Scientist: The target is an anti-sigma factor from an unclassified Bosea, possibly just one domain of it.

Target sequence: MTGSARDTLLARDLLSAHLRSLQQESPIQVASSDAHTVKPWFAGKVDFSPEVRDLAAQGYPLLGGRLDTIAGRRVGVLVYKRRLHLINVFAWASDAPDTAPALTKRNGYNLLSWTRGGVVYTAVSDLDGDELKQLSQML

Starting minibinder: MLSEENRRLLRRFLRLRRRAKAKYPGVRVSYRLVGPDDPLSNGYPGVVIHPENLYEVAPEFREEFEEIARALDREYEEFERRRRAR

Predicted complex (target, then binder):
């Protein structure tokens, strides 16, 4: 499978997971709290340790985290909000080098992907792309 | 309870959805009401609209959908501004 075809299938799966989360009663399995529960909650559930930051003071509160399945693999999801827009930041381990955020648009949704410290992050939201890029810069 | 402006925006969205579905029966575009207990709402009763496949299936409705979405965002921002000023 070519890199472009693989990227298209991955984007489709990520968007599908995002849309499913909008239909669920809750997009999170662990709530963000002062007890700092989200990052340690991932221990033993995924094979990496995601960077987790509550950015409420910057207008991007962390609601919590969850597990999901993307392209048949278990991934972590950091769930943020901006105004009334839900933002799913999907995360999984990767050997790829660090990359700058790259934006793809699909059906009114923005998918912003970057790699940092051995973790691929992809933020999915109908939030404006520039605002989504701002989130990636603060993580 | 929704504000008068949010009710007007919801009615505008419902008219858009009706027109889009009439022309493109396979279109999916939706909304959700958020109440004070919703993690998205921060105490604000509001409307969230979702484009789903609208931009792909019925692209001529994209601009009107975005106008409604921006207006809903402005209503939320005004609520937040007033709440913080207290």
């Amino acid at each position: 499978m070519t890199g472009s075809a693989r990227d298209t299938l991955l984007a489709r799966d990520l968007l599908s997971a995002h849309l499913r989360s909008l239909q669920q009663e809750s997009p999170i399995q662990v709530a963000s709290s002062d007890a700092h529960t989200v990052k340690p909650w991932f221990a033993g559930k995924v094979d990496f340790s995601p960077e987790v930051r509550d950015l409420a003071a910057q207008g991007y509160p962390l609601l919590g985290g969850r597990l999901d399945t993307i392209a048949g693999r278990r991934v972590g999801v950091l769930v943020y909000k901006r105004r009334l827009h839900l933002i799913n930041v999907f995360a999984w381990a990767s050997d790829a080098p660090d990359t700058a955020p790259a934006l793809t648009k699909r059906n009114g949704y923005n998918l912003l992907s970057w790699t940092r410290g051995g973790v691929v992050y992809t933020a999915v939201s109908d939030l404006d792309g520039d605002e989504l890029k701002q989130l990636s810069q603060m993580l | 309870m929704l504000s008068e402006e949010n009710r007007r925006l919801l009615r505008r969205f419902l008219r858009l959805r009706r027109r889009a579905k009439a022309k493109y029966p396979g279109v999916r575009v939706s909304y959700r009401l958020v109440g004070p207990d919703d993690p998205l709402s921060n105490g604000y009763p509001g409307v969230v609209i979702h484009p789903e496949n609208l931009y792909e299936v019925a692209p001529e409705f994209r601009e009107e959908f975005e106008e409604i979405a921006r207006a809903l965002d402005r209503e939320y921002e005004e609520f937040e501004r007033r709440r913080r000023a207290r």

Colleague: All structures and effects on binding here are a prediction model's presumably reasonable guesses, not measurements.

Scientist: The first trial is L40M, in a loop of the binder. What happens?

Colleague: Predicted binding is about the same. The binder's L40 makes a backbone hydrogen bond to the target's K81 and rests against K81 and L86. Methionine keeps all that and also reaches the target's L84 and H85, but the wider reach brings no clear gain. The starting design remains the current lead.

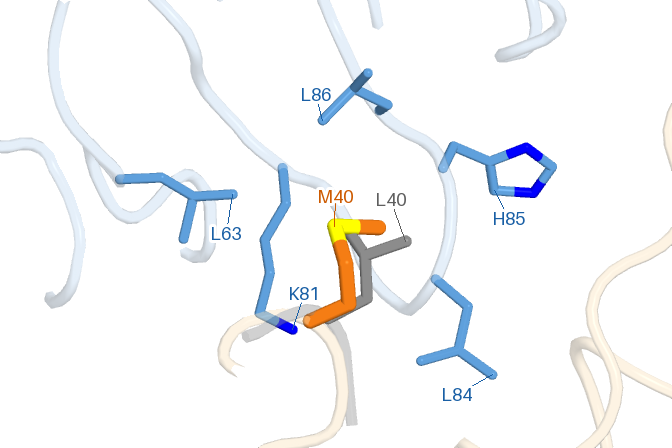
L40M beside target residues L63, K81, L84, H85 and L86, with the old side chain gray, the new one orange and the target's residues blue. Each close-up shows one of several predicted models, with close polar atoms joined by dashes; some don't hold up in repeat predictions, and the text doesn't count them.

Scientist: What about D73T, in the binder's second helix?

Colleague: That is predicted to diminish binding sharply. D73 lies against the target's R83 and H85, forming a salt bridge with the arginine and a hydrogen bond with the histidine. Threonine has no charge and only grazes them. The binder's Y76 also loses its hydrogen bond to the target's K81, so the carboxylate probably steadies a wider polar network.

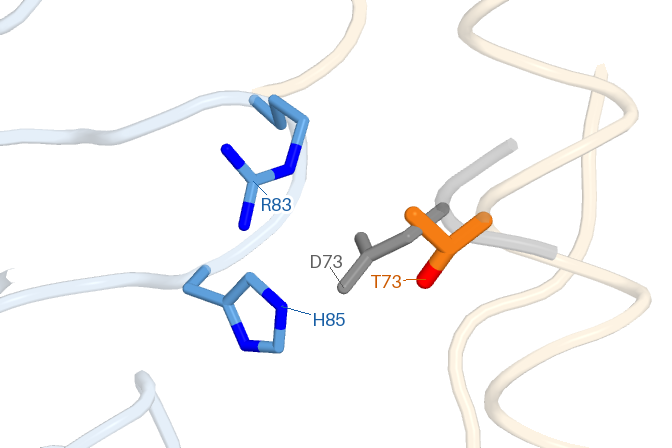
D73T with the target's R83 and H85.

Scientist: And S41T+E56R, both in binder loops?

Colleague: Predicted binding is weaker. Position 41 stays marginal: serine brushes the target's L84, and threonine brushes K81 and L84. E56 sits against the target's N107, whereas arginine hardly meets it, and the binder's V34 loses its contact with the target's L84. Looser packing may explain the drop, but we can't assign it to either mutation.

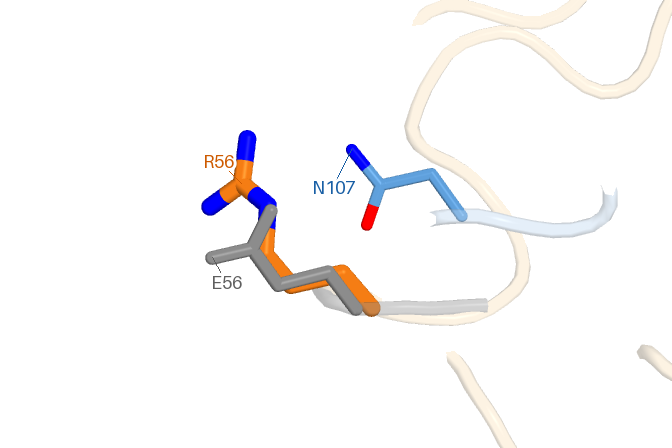
E56R near the target's N107.

Scientist: What does L40E do?

Colleague: It is predicted to diminish binding. Glutamate keeps the backbone hydrogen bond and side-chain contact with the target's K81, but forms no salt bridge with that lysine. The contact with the target's L86 goes, as does the one between the binder's V34 and L84. A charged group seems a poor substitute for leucine beside these greasy side chains.

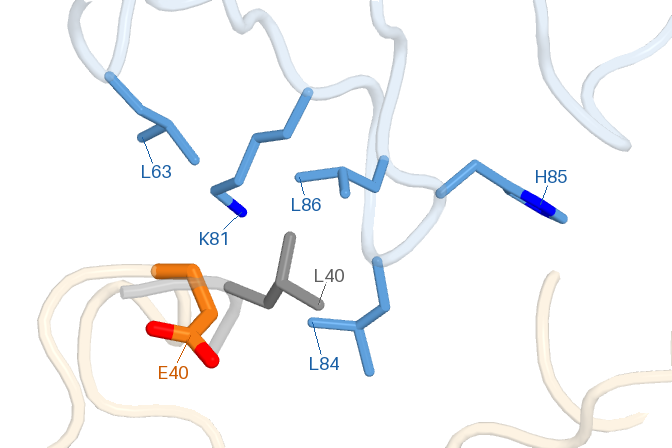
L40E among the target's L63, K81, L84, H85 and L86.

Scientist: How does V48M fare, in the binder's second strand?

Colleague: It is predicted to boost binding, and it becomes the current lead. Valine and methionine both lie against the target's L84, so no new partner explains the gain. The longer, more flexible methionine may simply fit that leucine more snugly.

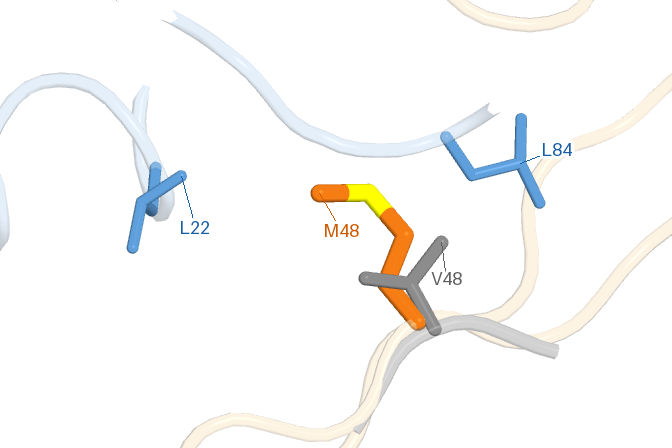
V48M with the target's L22 and L84.

Scientist: With M48 in place, what about L40V?

Colleague: There is no real change in predicted binding, so L40 stays. The backbone hydrogen bond to the target's K81 survives, and the side chain trades the target's L86 for L84. Swapping one hydrophobic contact for another apparently comes out even.

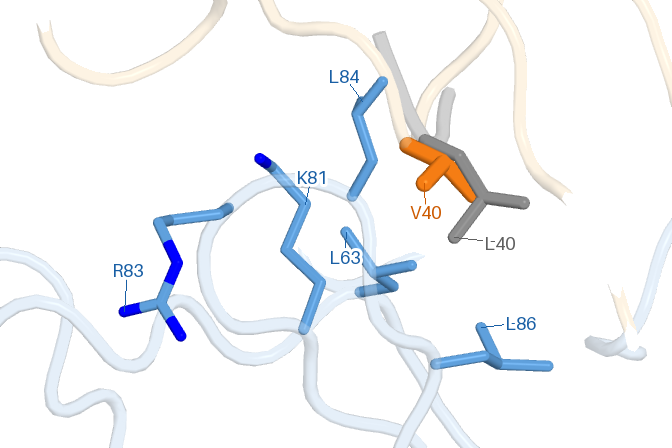
L40V among the target's L63, K81, R83, L84 and L86.

Scientist: And P39G, next door in the same loop?

Colleague: Predicted binding comes out weaker. P39 only skims the target's L63 and K81, and glycine skims just L63. The larger changes are elsewhere. The binder's R32 gains hydrogen bonds to the backbone of the target's Q24 and E25, but V34 leaves the target's L84 and P51 leaves its G108. Proline restricts the backbone while glycine frees it, so P39 may help hold the loop, and with it the binder, in position.

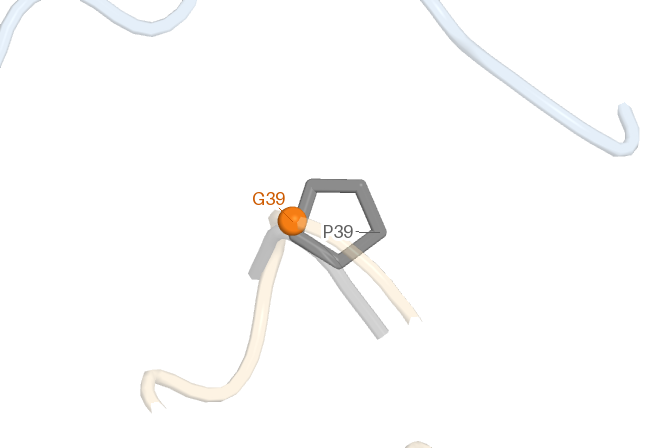
P39G, with no target residue close enough to be drawn.

Scientist: What comes of M48K+E52Y, in and just beyond the second strand?

Colleague: Predicted binding holds roughly steady, and neither mutation is kept. Lysine at 48 still contacts the target's L84, presumably through its long hydrocarbon stem, and adds contact with H85 and a salt bridge to D126. E52 has only glancing contact with the target's N107 and Y109, while tyrosine settles against L19. The new interactions might be offset by the cost of partly burying a charge, or one mutation might cancel the other.

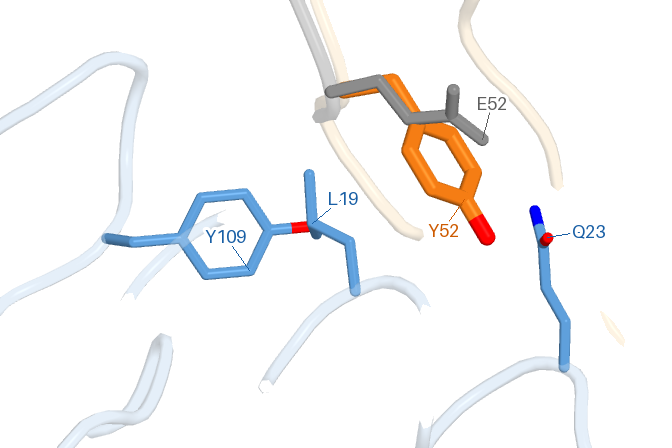
E52Y with the target's L19, Q23 and Y109.

Scientist: How about R32L+V34L, in the binder's first strand?

Colleague: Together they are predicted to diminish binding greatly. In the current lead, R32 donates a hydrogen bond to the backbone of the target's L22, which a leucine side chain cannot do. L34, though larger than valine, makes only faint contact with the target's L84. The binder's E56 gains contact with the target's N107, but D73 no longer nestles against H85. Both mutated positions lose their hold, so either could be responsible.

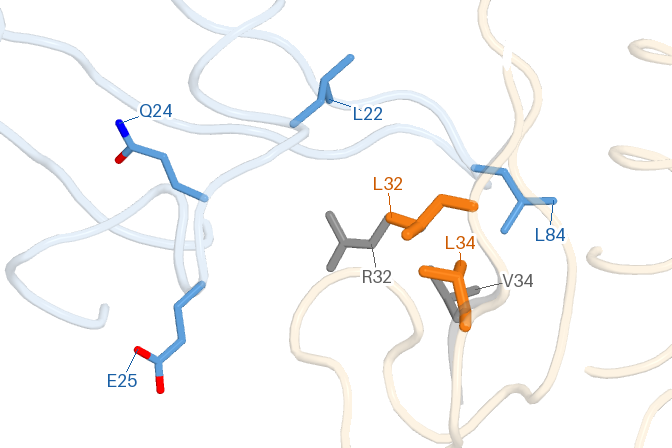
R32L+V34L with the target's L22, Q24, E25 and L84.

Scientist: What happens with L40A?

Colleague: Predicted binding is much weaker. Alanine retains the backbone hydrogen bond to the target's K81 but loses L86 without finding another partner. The binder's V34 and P51 also come away from the target's L84 and G108. Since leucine, methionine and valine all serve about equally, I infer that this position needs some hydrophobic bulk as well as the backbone bond.

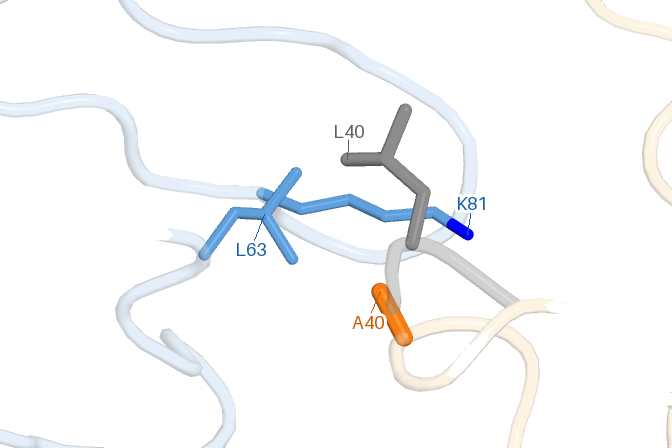
L40A near the target's L63 and K81, with the old binder laid onto the new pose.

Scientist: And the pair R32F+E52V?

Colleague: Far weaker predicted binding is the result. Phenylalanine lies against the target's L22 but cannot make arginine's hydrogen bond to its backbone. At 52, valine is as peripheral to the target's N107 and Y109 as glutamate is. The contacts point toward position 32, though this pair alone cannot establish that.

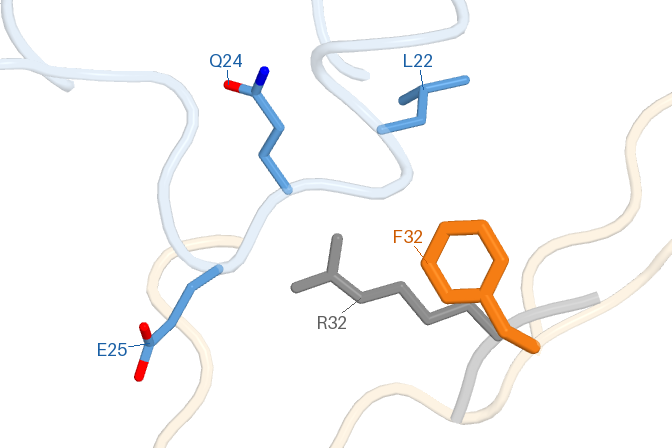
R32F with the target's L22, Q24 and E25.

Scientist: What about R32W?

Colleague: It is predicted to diminish binding severely. The hydrogen bond to the target's L22 backbone disappears, and the indole scarcely reaches that residue. Tryptophan does have a hydrogen-bond donor, but its rigid ring probably cannot place it where arginine's flexible chain does.

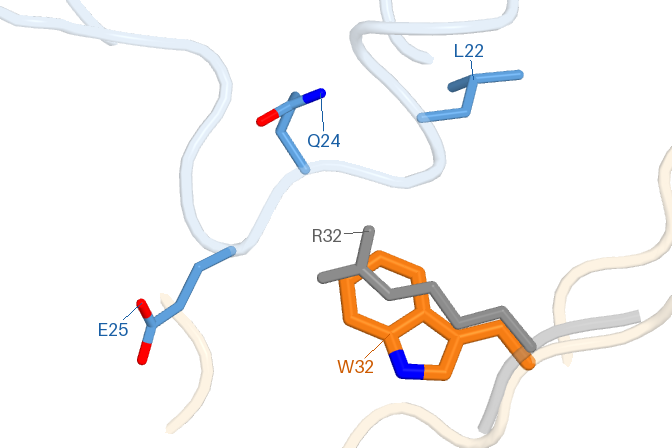
R32W with the target's L22, Q24 and E25.

Scientist: And R32F on its own?

Colleague: Again, predicted binding is far weaker. This time the ring leans on the target's Q23, and the bond to L22 is still missing. So R32F is enough for a large loss without E52V. Every replacement tried at 32 loses that hydrogen bond along with the positive charge, and hydrophobic contact does not seem to compensate.

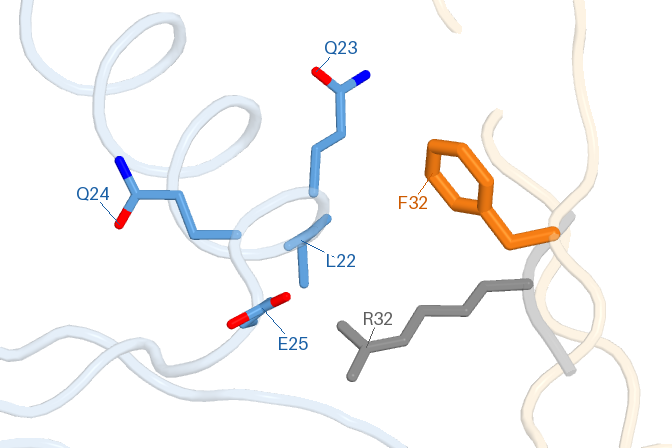
R32F with the target's L22, Q23, Q24 and E25.

Scientist: What does P51S do, in the second strand?

Colleague: Predicted binding is stronger, and P51S joins V48M in the current lead. Proline rests against the target's G108 and Y109. Serine instead makes a backbone hydrogen bond to Y109, and the binder's E56 gains contact with the target's N107. Proline has no backbone NH to donate, so replacing it plausibly lets the binder's strand pair with the target's strand here.

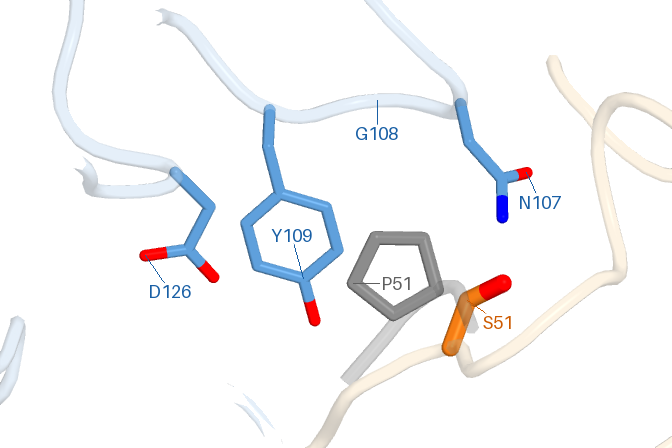
P51S with the target's N107, G108, Y109 and D126.

Scientist: How does L40M+H50F fare, combining the loop and the second strand?

Colleague: The pair is predicted to boost binding, and both mutations enter the current lead. M40 keeps the backbone bond to the target's K81 and extends leucine's contacts from K81 and L86 to include L84 and H85. H50 lies against the target's L22, while phenylalanine covers both L22 and Q23, and its nonpolar ring should suit the leucine. L40M alone makes little difference in the starting design, which hints at H50F. But the background has changed and H50F is not tested alone, so the credit stays with the pair.

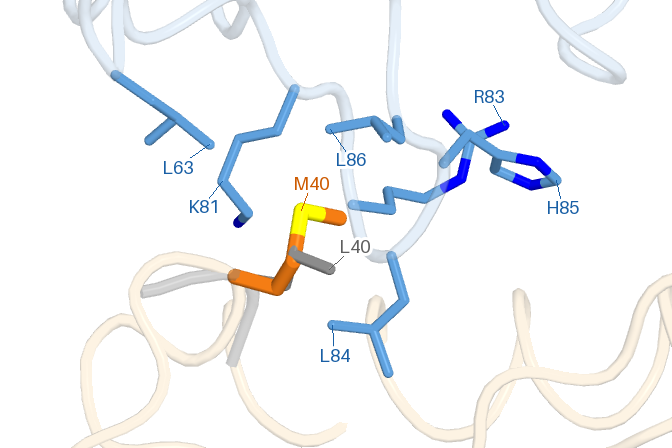
L40M among the target's L63, K81, R83, L84, H85 and L86.

Scientist: And F50Y+S51R, side by side on that strand?

Colleague: They are predicted to diminish binding by a wide margin. Tyrosine keeps the target's L22 but loses Q23. Arginine contacts the target's G108 and Y109, hydrogen-bonds to the G108 backbone and forms a salt bridge with D126, yet serine's backbone bond to Y109 is gone. The binder also loses the hydrogen bonds from R32 to L22 and from E56 to N107, plus E52's contact with the target's L19. The added bulk may push this side of the interface out of place, though we can't separate the two mutations.

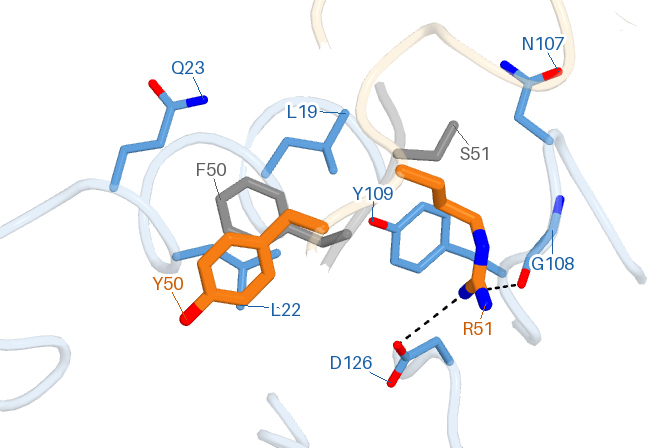
F50Y+S51R with the target's L19, L22, Q23, N107, G108, Y109 and D126.

Scientist: What about Y55F, in the loop after that strand?

Colleague: Predicted binding is essentially unchanged, and Y55 stays. Both rings lie against the target's N107 and G108, which suggests that the hydroxyl adds little.

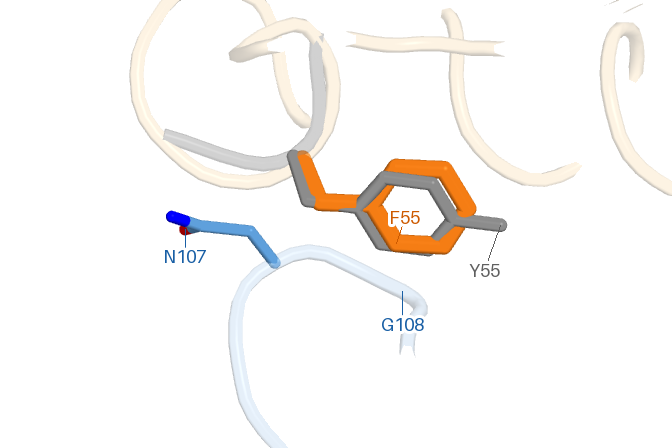
Y55F with the target's N107 and G108.

Scientist: Which design comes out best overall?

Colleague: The one carrying L40M+V48M+H50F+P51S. Its predicted binding is much stronger than the starting design's, and the interface is modelled with confidence.

Final sequence: MLSEENRRLLRRFLRLRRRAKAKYPGVRVSYRLVGPDDPMSNGYPGVMIFSENLYEVAPEFREEFEEIARALDREYEEFERRRRAR

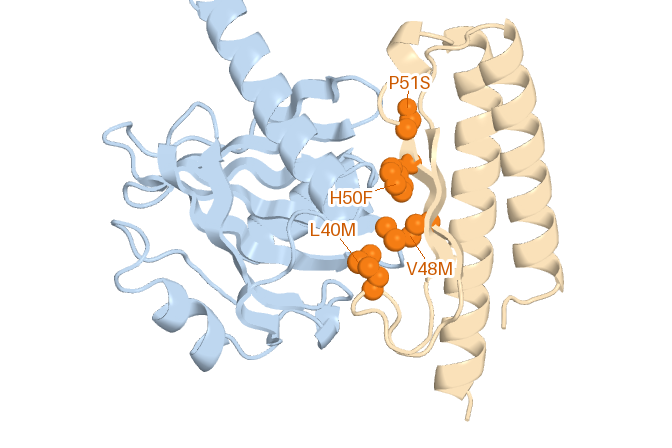
The whole final complex, with the target pale blue, the binder pale orange and the side chains that differ from the start as orange spheres.

Scientist: So what does this target want from a binder?

Colleague: The predictions favor hydrophobic cover around the target's L84, supplied by the binder's V34, M40, Y44, M48 and Y76. At 48, methionine is preferred to valine. Position 40 bonds to the target's K81 through its backbone and accepts leucine, methionine or valine, but fares worse with alanine or glutamate. The neighboring P39 is better left as proline than changed to glycine.

They also favor precise polar contacts around that patch. Keep arginine at 32 for the target's L22 backbone, and avoid aromatic replacements there. Keep aspartate at 73 for the target's R83 and H85, where threonine is costly. The binder's E77 also pairs with R83 and Y76 hydrogen-bonds to K81, though neither is varied.

Along the second strand and the following loop, the favored design has phenylalanine at 50 against the target's L22 and Q23, serine at 51 with its backbone bonded to Y109, an aromatic ring at 55 against N107 and G108, and E56 bonded to N107. Avoid enlarging 50 and 51 together, and be wary of adding contacts at the expense of existing ones: neither design with a new salt bridge to the target's D126 has stronger predicted binding.